Scientist: The target is ferrous iron transport protein A from Eubacteriales.

Target sequence: MKVTDIIGFKLGDAKSALSSCGIKNYYITVTSSPRLKCDDYDDDYRVVAIRKDRVKEFEMIICKPL

Starting binder: SNHIPAKNMPPSVKKIFRALTEMFENAKKAKKKAKLVKKLLKKHAKSVIILKDILEFVQIKIAHAEIFGKDGLKNIKLGKKLAKKIKKLLAAQ

Here is the predicted structure of the unmutated complex.
Amino acid sequence: MKVTDIIGFKLGDAKSALSSCGIKNYYITVTSSPRLKCDDYDDDYRVVAIRKDRVKEFEMIICKPL
Amino acid sequence: SNHIPAKNMPPSVKKIFRALTEMFENAKKAKKKAKLVKKLLKKHAKSVIILKDILEFVQIKIAHAEIFGKDGLKNIKLGKKLAKKIKKLLAAQ
């Protein structure tokens, strides 16, 4: 599985897919409007981008659904 | 929710999501990726669930791009054009 395959997933599904492949080396960044002041998120957020920073580590960028 | 479960997501839909992200993040590739998305969308022209899921993703990317504005208006215009096409396909159902 390529980690970019989770782009477009709901966060809950993305976490399940990564866990099924034994991939644990990632962190989540919430991106939202400046008018939305909440860093809280839930499993209905959507994966909108993947950024690879380092060996075996990636940033999963998520956004609140509309 | 009307979203496609990960277990049932067709490879062509995965390609659409990747191409959309590249379209919004890479201005040099944006026209090529938009063309790829249009081609792949034809495979799903009659699936309301898939079209709604892709439309929401495109609308999220447009809203984000309008707020943070790094990649210029070209990517936003291409995204809005794709959203209109998807809305037309949905209206034809």
């Amino acid at each position: 599985m390529k980690v970019t395959d989770i782009i477009g997933f709901k966060l809950g599904d993305a976490k399940s897919a990564l866990s099924s492949c034994g991939i644990k080396n990632y962190y989540i960044t919430v991106t939202s409007s400046p008018r939305l002041k909440c860093d809280d998120y839930d499993d209905d957020y959507r994966v909108v981008a993947i950024r690879k920073d380092r060996v075996k580590e990636f940033e999963m960028i998520i956004c609140k659904p509309l | 929710s009307n979203h496609i479960p990960a277990k049932n997501m067709p490879p062509s839909v995965k390609k659409i999501f990747r191409a959309l992200t590249e379209m919004f993040e890479n201005a040099k590739k944006a026209k090529k990726k938009a063309k790829l998305v249009k081609k792949l969308l034809k495979k799903h022209a009659k699936s309301v669930i898939i079209l709604k899921d892709i439309l929401e993703f495109v609308q999220i990317k447009i809203a984000h791009a309008e707020i943070f504005g790094k990649d210029g208006l070209k990517n936003i215009k291409l995204g809005k054009k794709l959203a209109k096409k998807i809305k037309k396909l949905l209206a034809a159902q």

All structures and binding outcomes here are computed, not measured.

Scientist: How does I60F+K61S in the binder change binding?

Colleague: It erodes predicted binding, so the starting design remains the current lead. Both positions are in helix 3. I60 rests against the target's R46, C63 and L66, whereas phenylalanine keeps C63 but trades the others for T31 and V48. Serine loses K61's hydrogen bond to the target's V48 backbone. Other binder contacts shift too, including the loss of E25's salt bridge to target R51. The ring may be too bulky or serine too short, but their effects can't be separated.

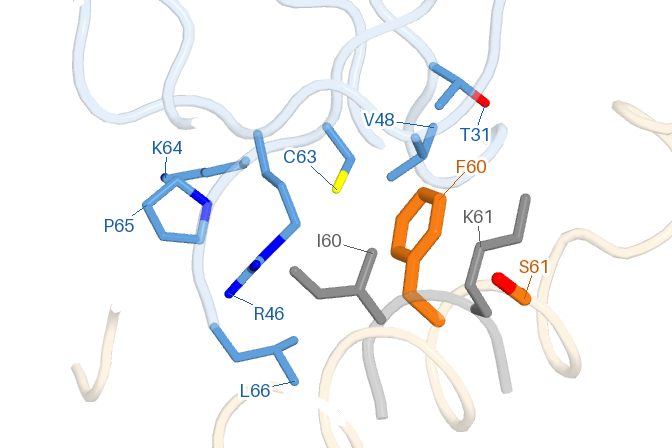
I60F+K61S near target T31, R46, V48, C63 and L66, with old side chains gray, new ones orange and target residues blue. In every panel, a dashed line is a polar contact in that particular model; only those that persist from model to model count as bonds in the text.

Scientist: Would you rate I4E as positive, negative or null for affinity?

Colleague: Negative, the prediction says. I4, in the binder's opening loop, only grazes target D13. With glutamate there, no reliable bound arrangement emerges, and so faint an original contact doesn't explain why.

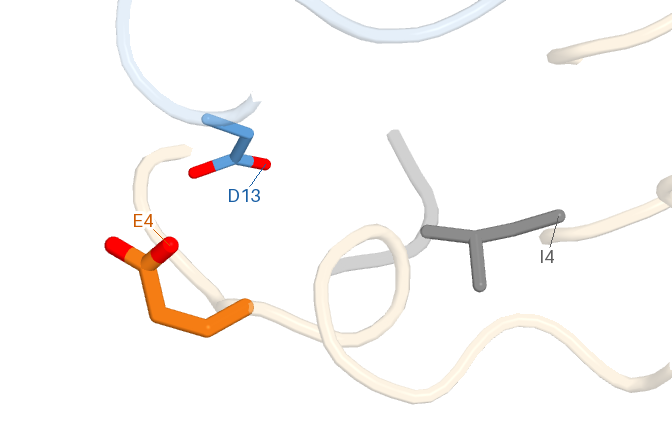
I4E near target D13, with the variant laid onto the earlier design's pose.

Scientist: Does A19S+E56D undermine what the current lead does well?

Colleague: No, it improves predicted binding, and this variant becomes the current lead. Position 19, in helix 1, has no lasting target contact either way. In helix 3, E56 forms a salt bridge with target R46 and a hydrogen bond to the L66 backbone, while the shorter aspartate merely brushes R46. Binder K14 gains contact with target D5, but T21 leaves target I7 and K61 loses its backbone hydrogen bond. These contacts don't explain the gain, and neither substitution can take the credit alone.

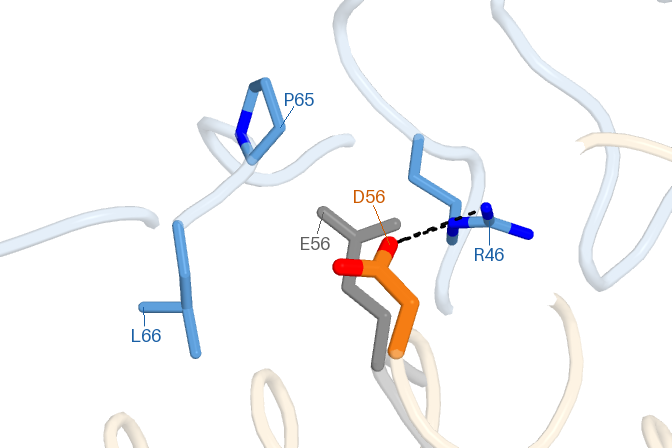
E56D beside target R46, P65 and L66.

Scientist: What does A34S do to affinity?

Colleague: It sharply reduces predicted affinity. Neither residue at this helix 2 position keeps contact with the target, though binder E25 loses its salt bridge to target R51 and binder F68 picks up target S32. Serine is more polar and less helix-friendly than alanine, so it may disturb the binder's own fold.

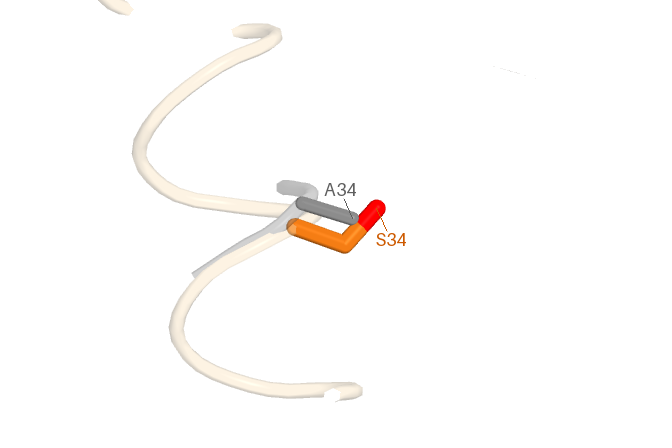
A34S, with no target residue close enough to be drawn.

Scientist: What happens when H64R is introduced?

Colleague: Predicted affinity falls steeply. H64, in helix 3, lies against target T31 and hydrogen-bonds to it, backbone included. With arginine, the binder has no dependable placement. A long, flexible, charged chain may be a poor replacement for a compact ring against this strand.

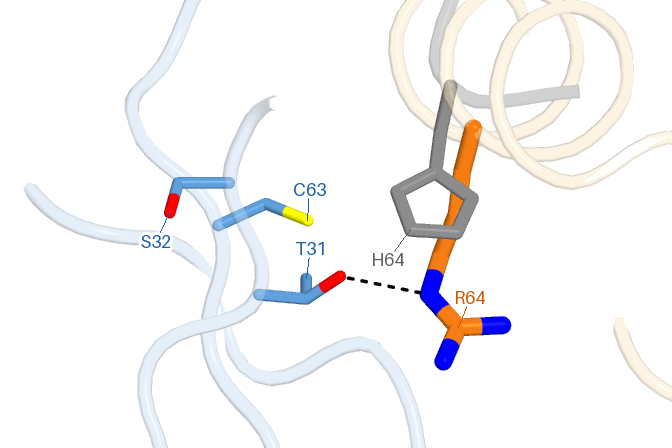
H64R near target T31, S32 and C63.

Scientist: Is F17Y likely to make the binder stickier?

Colleague: No, it is expected to be far less sticky. F17, in helix 1, covers the target's I7 and G8, and the tyrosine variant has no convincing docked position. Tyrosine adds only a hydroxyl, which suggests that this spot has little tolerance for a polar group.

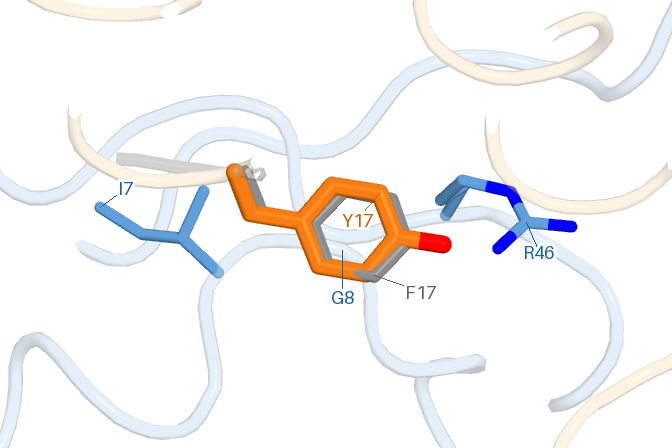
F17Y near target I7, G8 and R46.

Scientist: Briefly, how does H64Q change binding?

Colleague: It badly erodes modelled binding. Glutamine gives up histidine's contacts with target T31 and hydrogen-bonds to the V48 backbone instead. Meanwhile binder T21 loses its hold on target V48 and A49, and binder K14 leaves target D5. Together with H64R, this suggests that hydrogen-bonding ability is not enough and the ring's shape helps seat the binder.

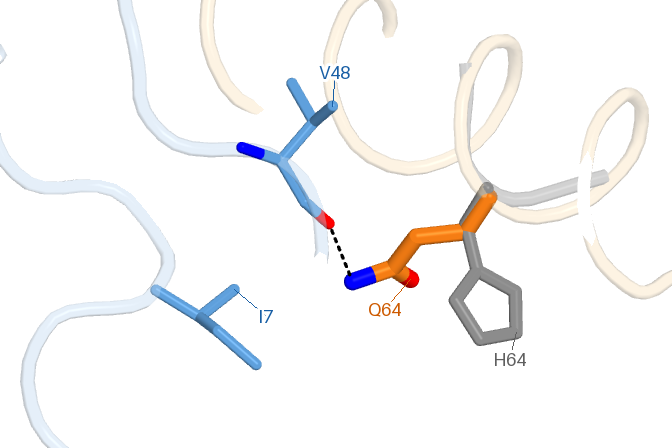
H64Q near target I7 and V48, with the old binder laid onto the new pose.

Scientist: Is F57L positive, negative or null for affinity?

Colleague: Strongly negative, by prediction. F57, in helix 3, spans the target's I7, G8, R46 and V48. Leucine is also hydrophobic, yet the resulting complex is too uncertain to interpret. The patch probably needs the reach and flat face of an aromatic ring.

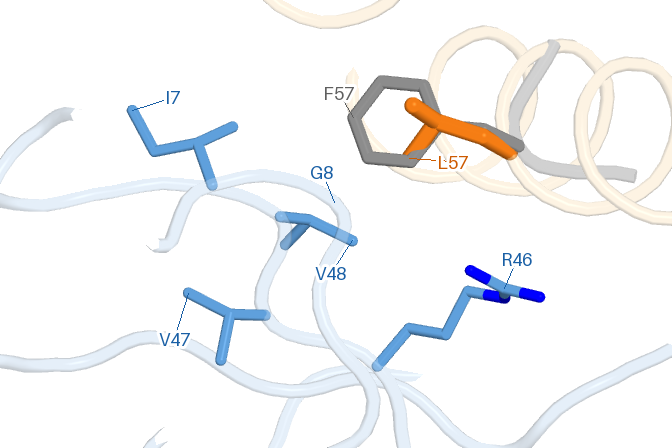
F57L near target I7, G8, R46 and V48.

Scientist: Does I4N+F68K undermine the current lead?

Colleague: Yes, severely, in the predictions. I4 has no persistent target contact in the current lead, while F68, in helix 3, leans on target P34. The variant finds no trustworthy binding position. Lysine could spoil the nonpolar contact between ring and proline, but changing I4 alone has already hurt, so either substitution may be responsible.

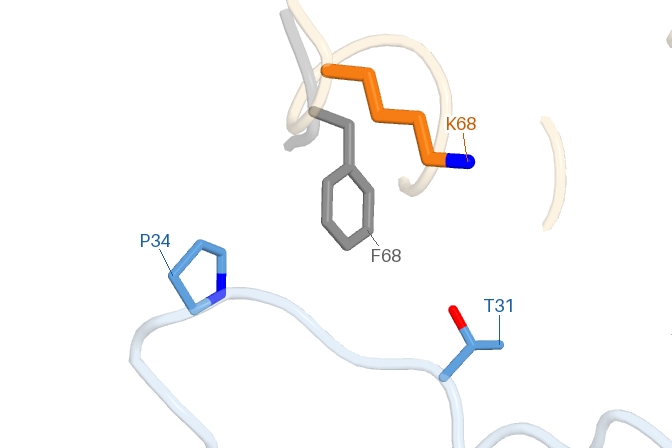
F68K near target T31 and P34.

Scientist: What does I4R+E25W do to affinity?

Colleague: It greatly reduces computed affinity, and leaves the docking unresolved. Tryptophan removes the charge that lets E25, in helix 1, pair with target R51, and adds considerable bulk. However, I4 is replaced too. Acidic, neutral polar and basic residues there have all appeared in weaker variants, so the isoleucine may matter in a way its target contacts don't reveal.

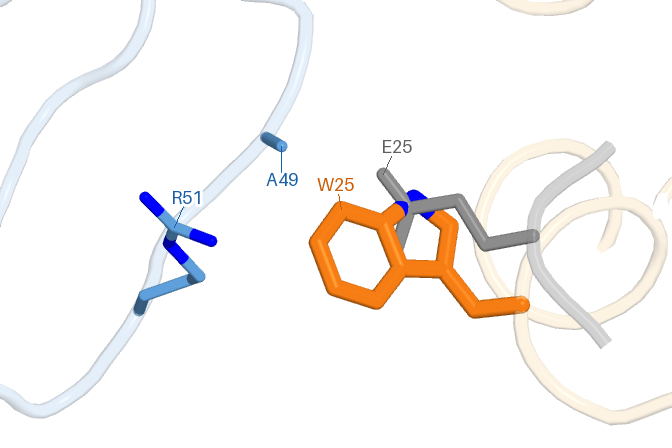
E25W near target A49 and R51.

Scientist: What happens to affinity with F57I?

Colleague: It falls a long way in the prediction. As with leucine, no credible bound arrangement remains. Isoleucine is smaller than phenylalanine and branches close to the backbone, so it probably can't cover the target surface from I7 and G8 across to R46 and V48.

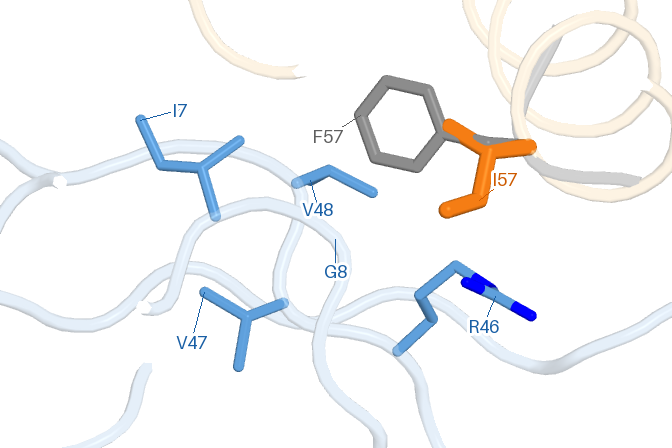
F57I near target I7, G8, R46 and V48, with the variant laid onto the earlier design's pose.

Scientist: Is I60L likely to make the binder stickier?

Colleague: Yes, it is predicted to be stickier, and it becomes the current lead. Leucine keeps isoleucine's contacts with target R46, C63 and L66 while letting go of P65, and binder F68 gains target S33. The contacts change little, so the benefit may come from leucine's shape or its greater preference for a helix.

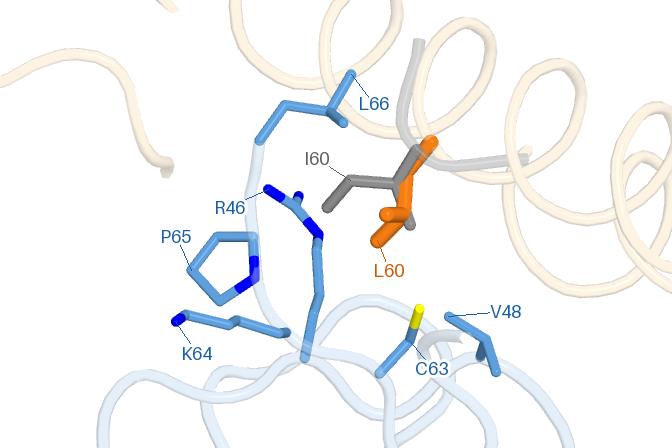
I60L among target R46, V48, C63, P65 and L66.

Scientist: How does D53E+F57I change binding?

Colleague: It erodes predicted binding heavily. At position 53 in helix 3, glutamate preserves the salt bridge to target R46. Isoleucine at 57 still meets target G8 and R46 but loses I7 and V48. New backbone hydrogen bonds elsewhere don't compensate. Since F57I was very damaging alone, the missing ring is the likelier cause, and D53E's own effect stays unknown.

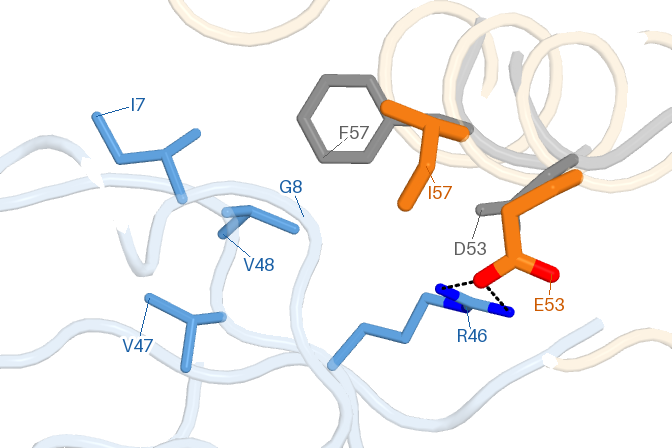
D53E+F57I near target I7, G8, R46 and V48.

Scientist: How would you rate F17Q+I67V for affinity?

Colleague: Very negative, going by the prediction, with no well-defined complex. Glutamine puts a polar amide where F17 covers target I7 and G8. Valine shortens I67, which touches target P34 from helix 3. The F17Y result makes me suspect position 17, although I67V isn't tested alone.

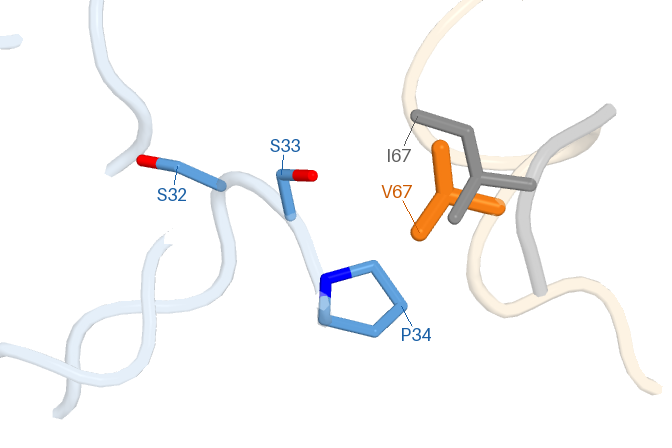
I67V near target S32, S33 and P34, with the variant laid onto the earlier design's pose.

Scientist: Does D56L undermine the current lead?

Colleague: No, predicted binding keeps pace, and the current lead retains D56. Aspartate only skims target R46, and leucine skims R46 and L66. Swapping a charge for a hydrophobic group makes little difference, which suggests this position contributes little directly.

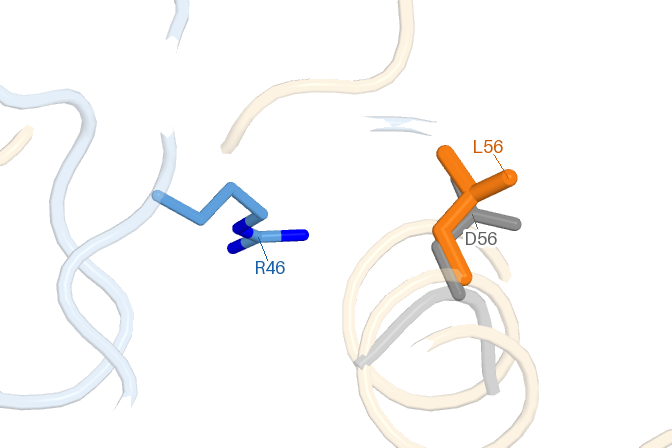
D56L beside target R46.

Scientist: What does K61L do to affinity?

Colleague: It raises predicted affinity, making this variant the current lead. Both residues lie against target V48, and a nonpolar leucine plausibly suits valine better than a charged lysine does. Elsewhere, the binder's A6 backbone gains a hydrogen bond to target D13, K14 moves from target D5 to F9, and T21 regains target I7. The improvement comes despite losing the E25 salt bridge to target R51 and the H64 hydrogen bond to target T31, so neither appears essential.

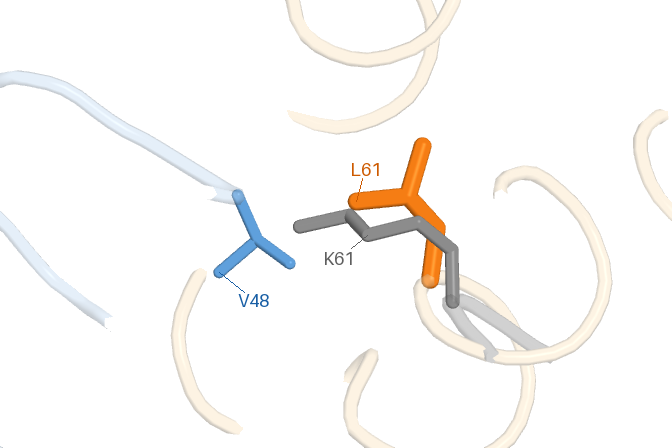
K61L against target V48.

Scientist: What happens when A6L is introduced?

Colleague: Predicted affinity holds about steady, so A6 stays. Both residues touch target F9 and D13 from the opening loop, but the leucine variant lacks the backbone hydrogen bond to D13. The larger side chain finds no new partner and brings no evident benefit.

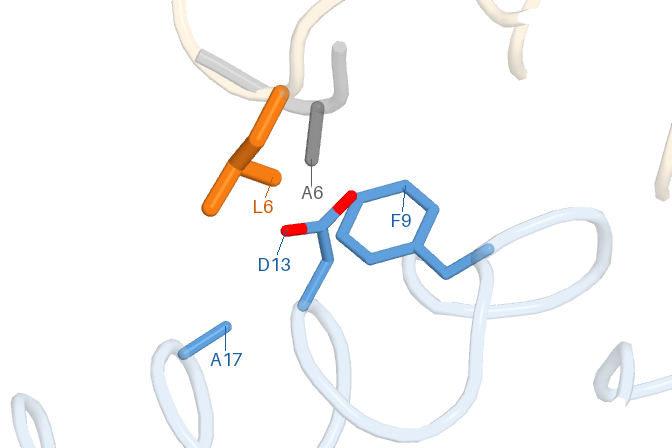
A6L near target F9, D13 and A17.

Scientist: Is H3S likely to make the binder stickier?

Colleague: No, predicted binding is essentially unchanged, and H3 stays. Histidine in this loop touches target F9 and K10, while serine keeps only K10. Its contact with F9 seems dispensable, perhaps because other binder residues also cover that ring.

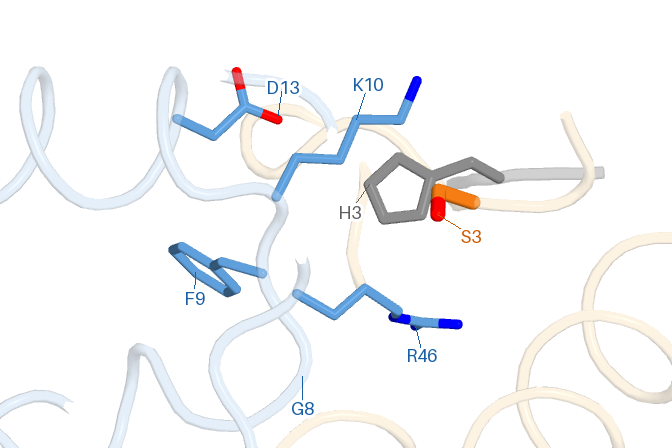
H3S near target F9 and K10.

Scientist: Which design is best overall?

Colleague: The one carrying A19S+E56D+I60L+K61L. It is predicted to bind far better than the starting design, with a confidently modelled interface.

Final binder: SNHIPAKNMPPSVKKIFRSLTEMFENAKKAKKKAKLVKKLLKKHAKSVIILKDILDFVQLLIAHAEIFGKDGLKNIKLGKKLAKKIKKLLAAQ

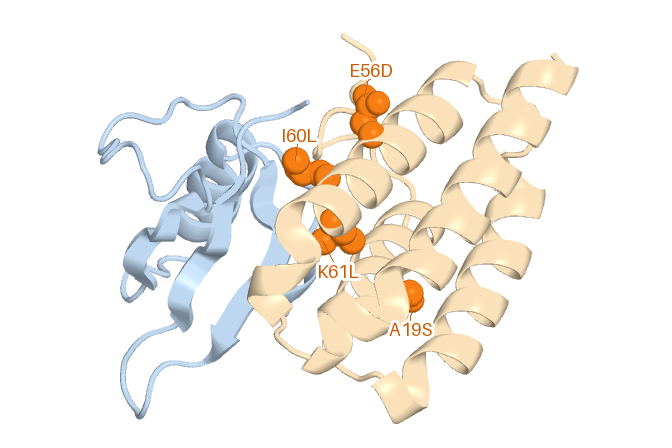
The whole final complex, with the target pale blue, the binder pale orange and side chains that differ from the start as orange spheres.

Scientist: So what does this target want from a binder?

Colleague: The predictions favor close nonpolar coverage of its I7 and G8 loop and the strand carrying R46 and V48. On the binder, that means phenylalanine at 17 and 57, leucine at 60 against target R46, V48, C63 and L66, and leucine at 61 against target V48. Histidine is favored at 64, next to target T31 and C63.

Polar contacts border that core. Binder R18 pairs with target D5, D53 pairs with target R46, and T21 hydrogen-bonds to the target's V48 backbone, though no variant isolates their value. Binder positions 3, 6 and 56 tolerate the substitutions tried.

The predictions argue against polar groups at binder position 17, smaller aliphatic residues at 57, and arginine or glutamine at 64. They also favor keeping I4 and A34, since a residue with little or no target contact is not necessarily safe to replace.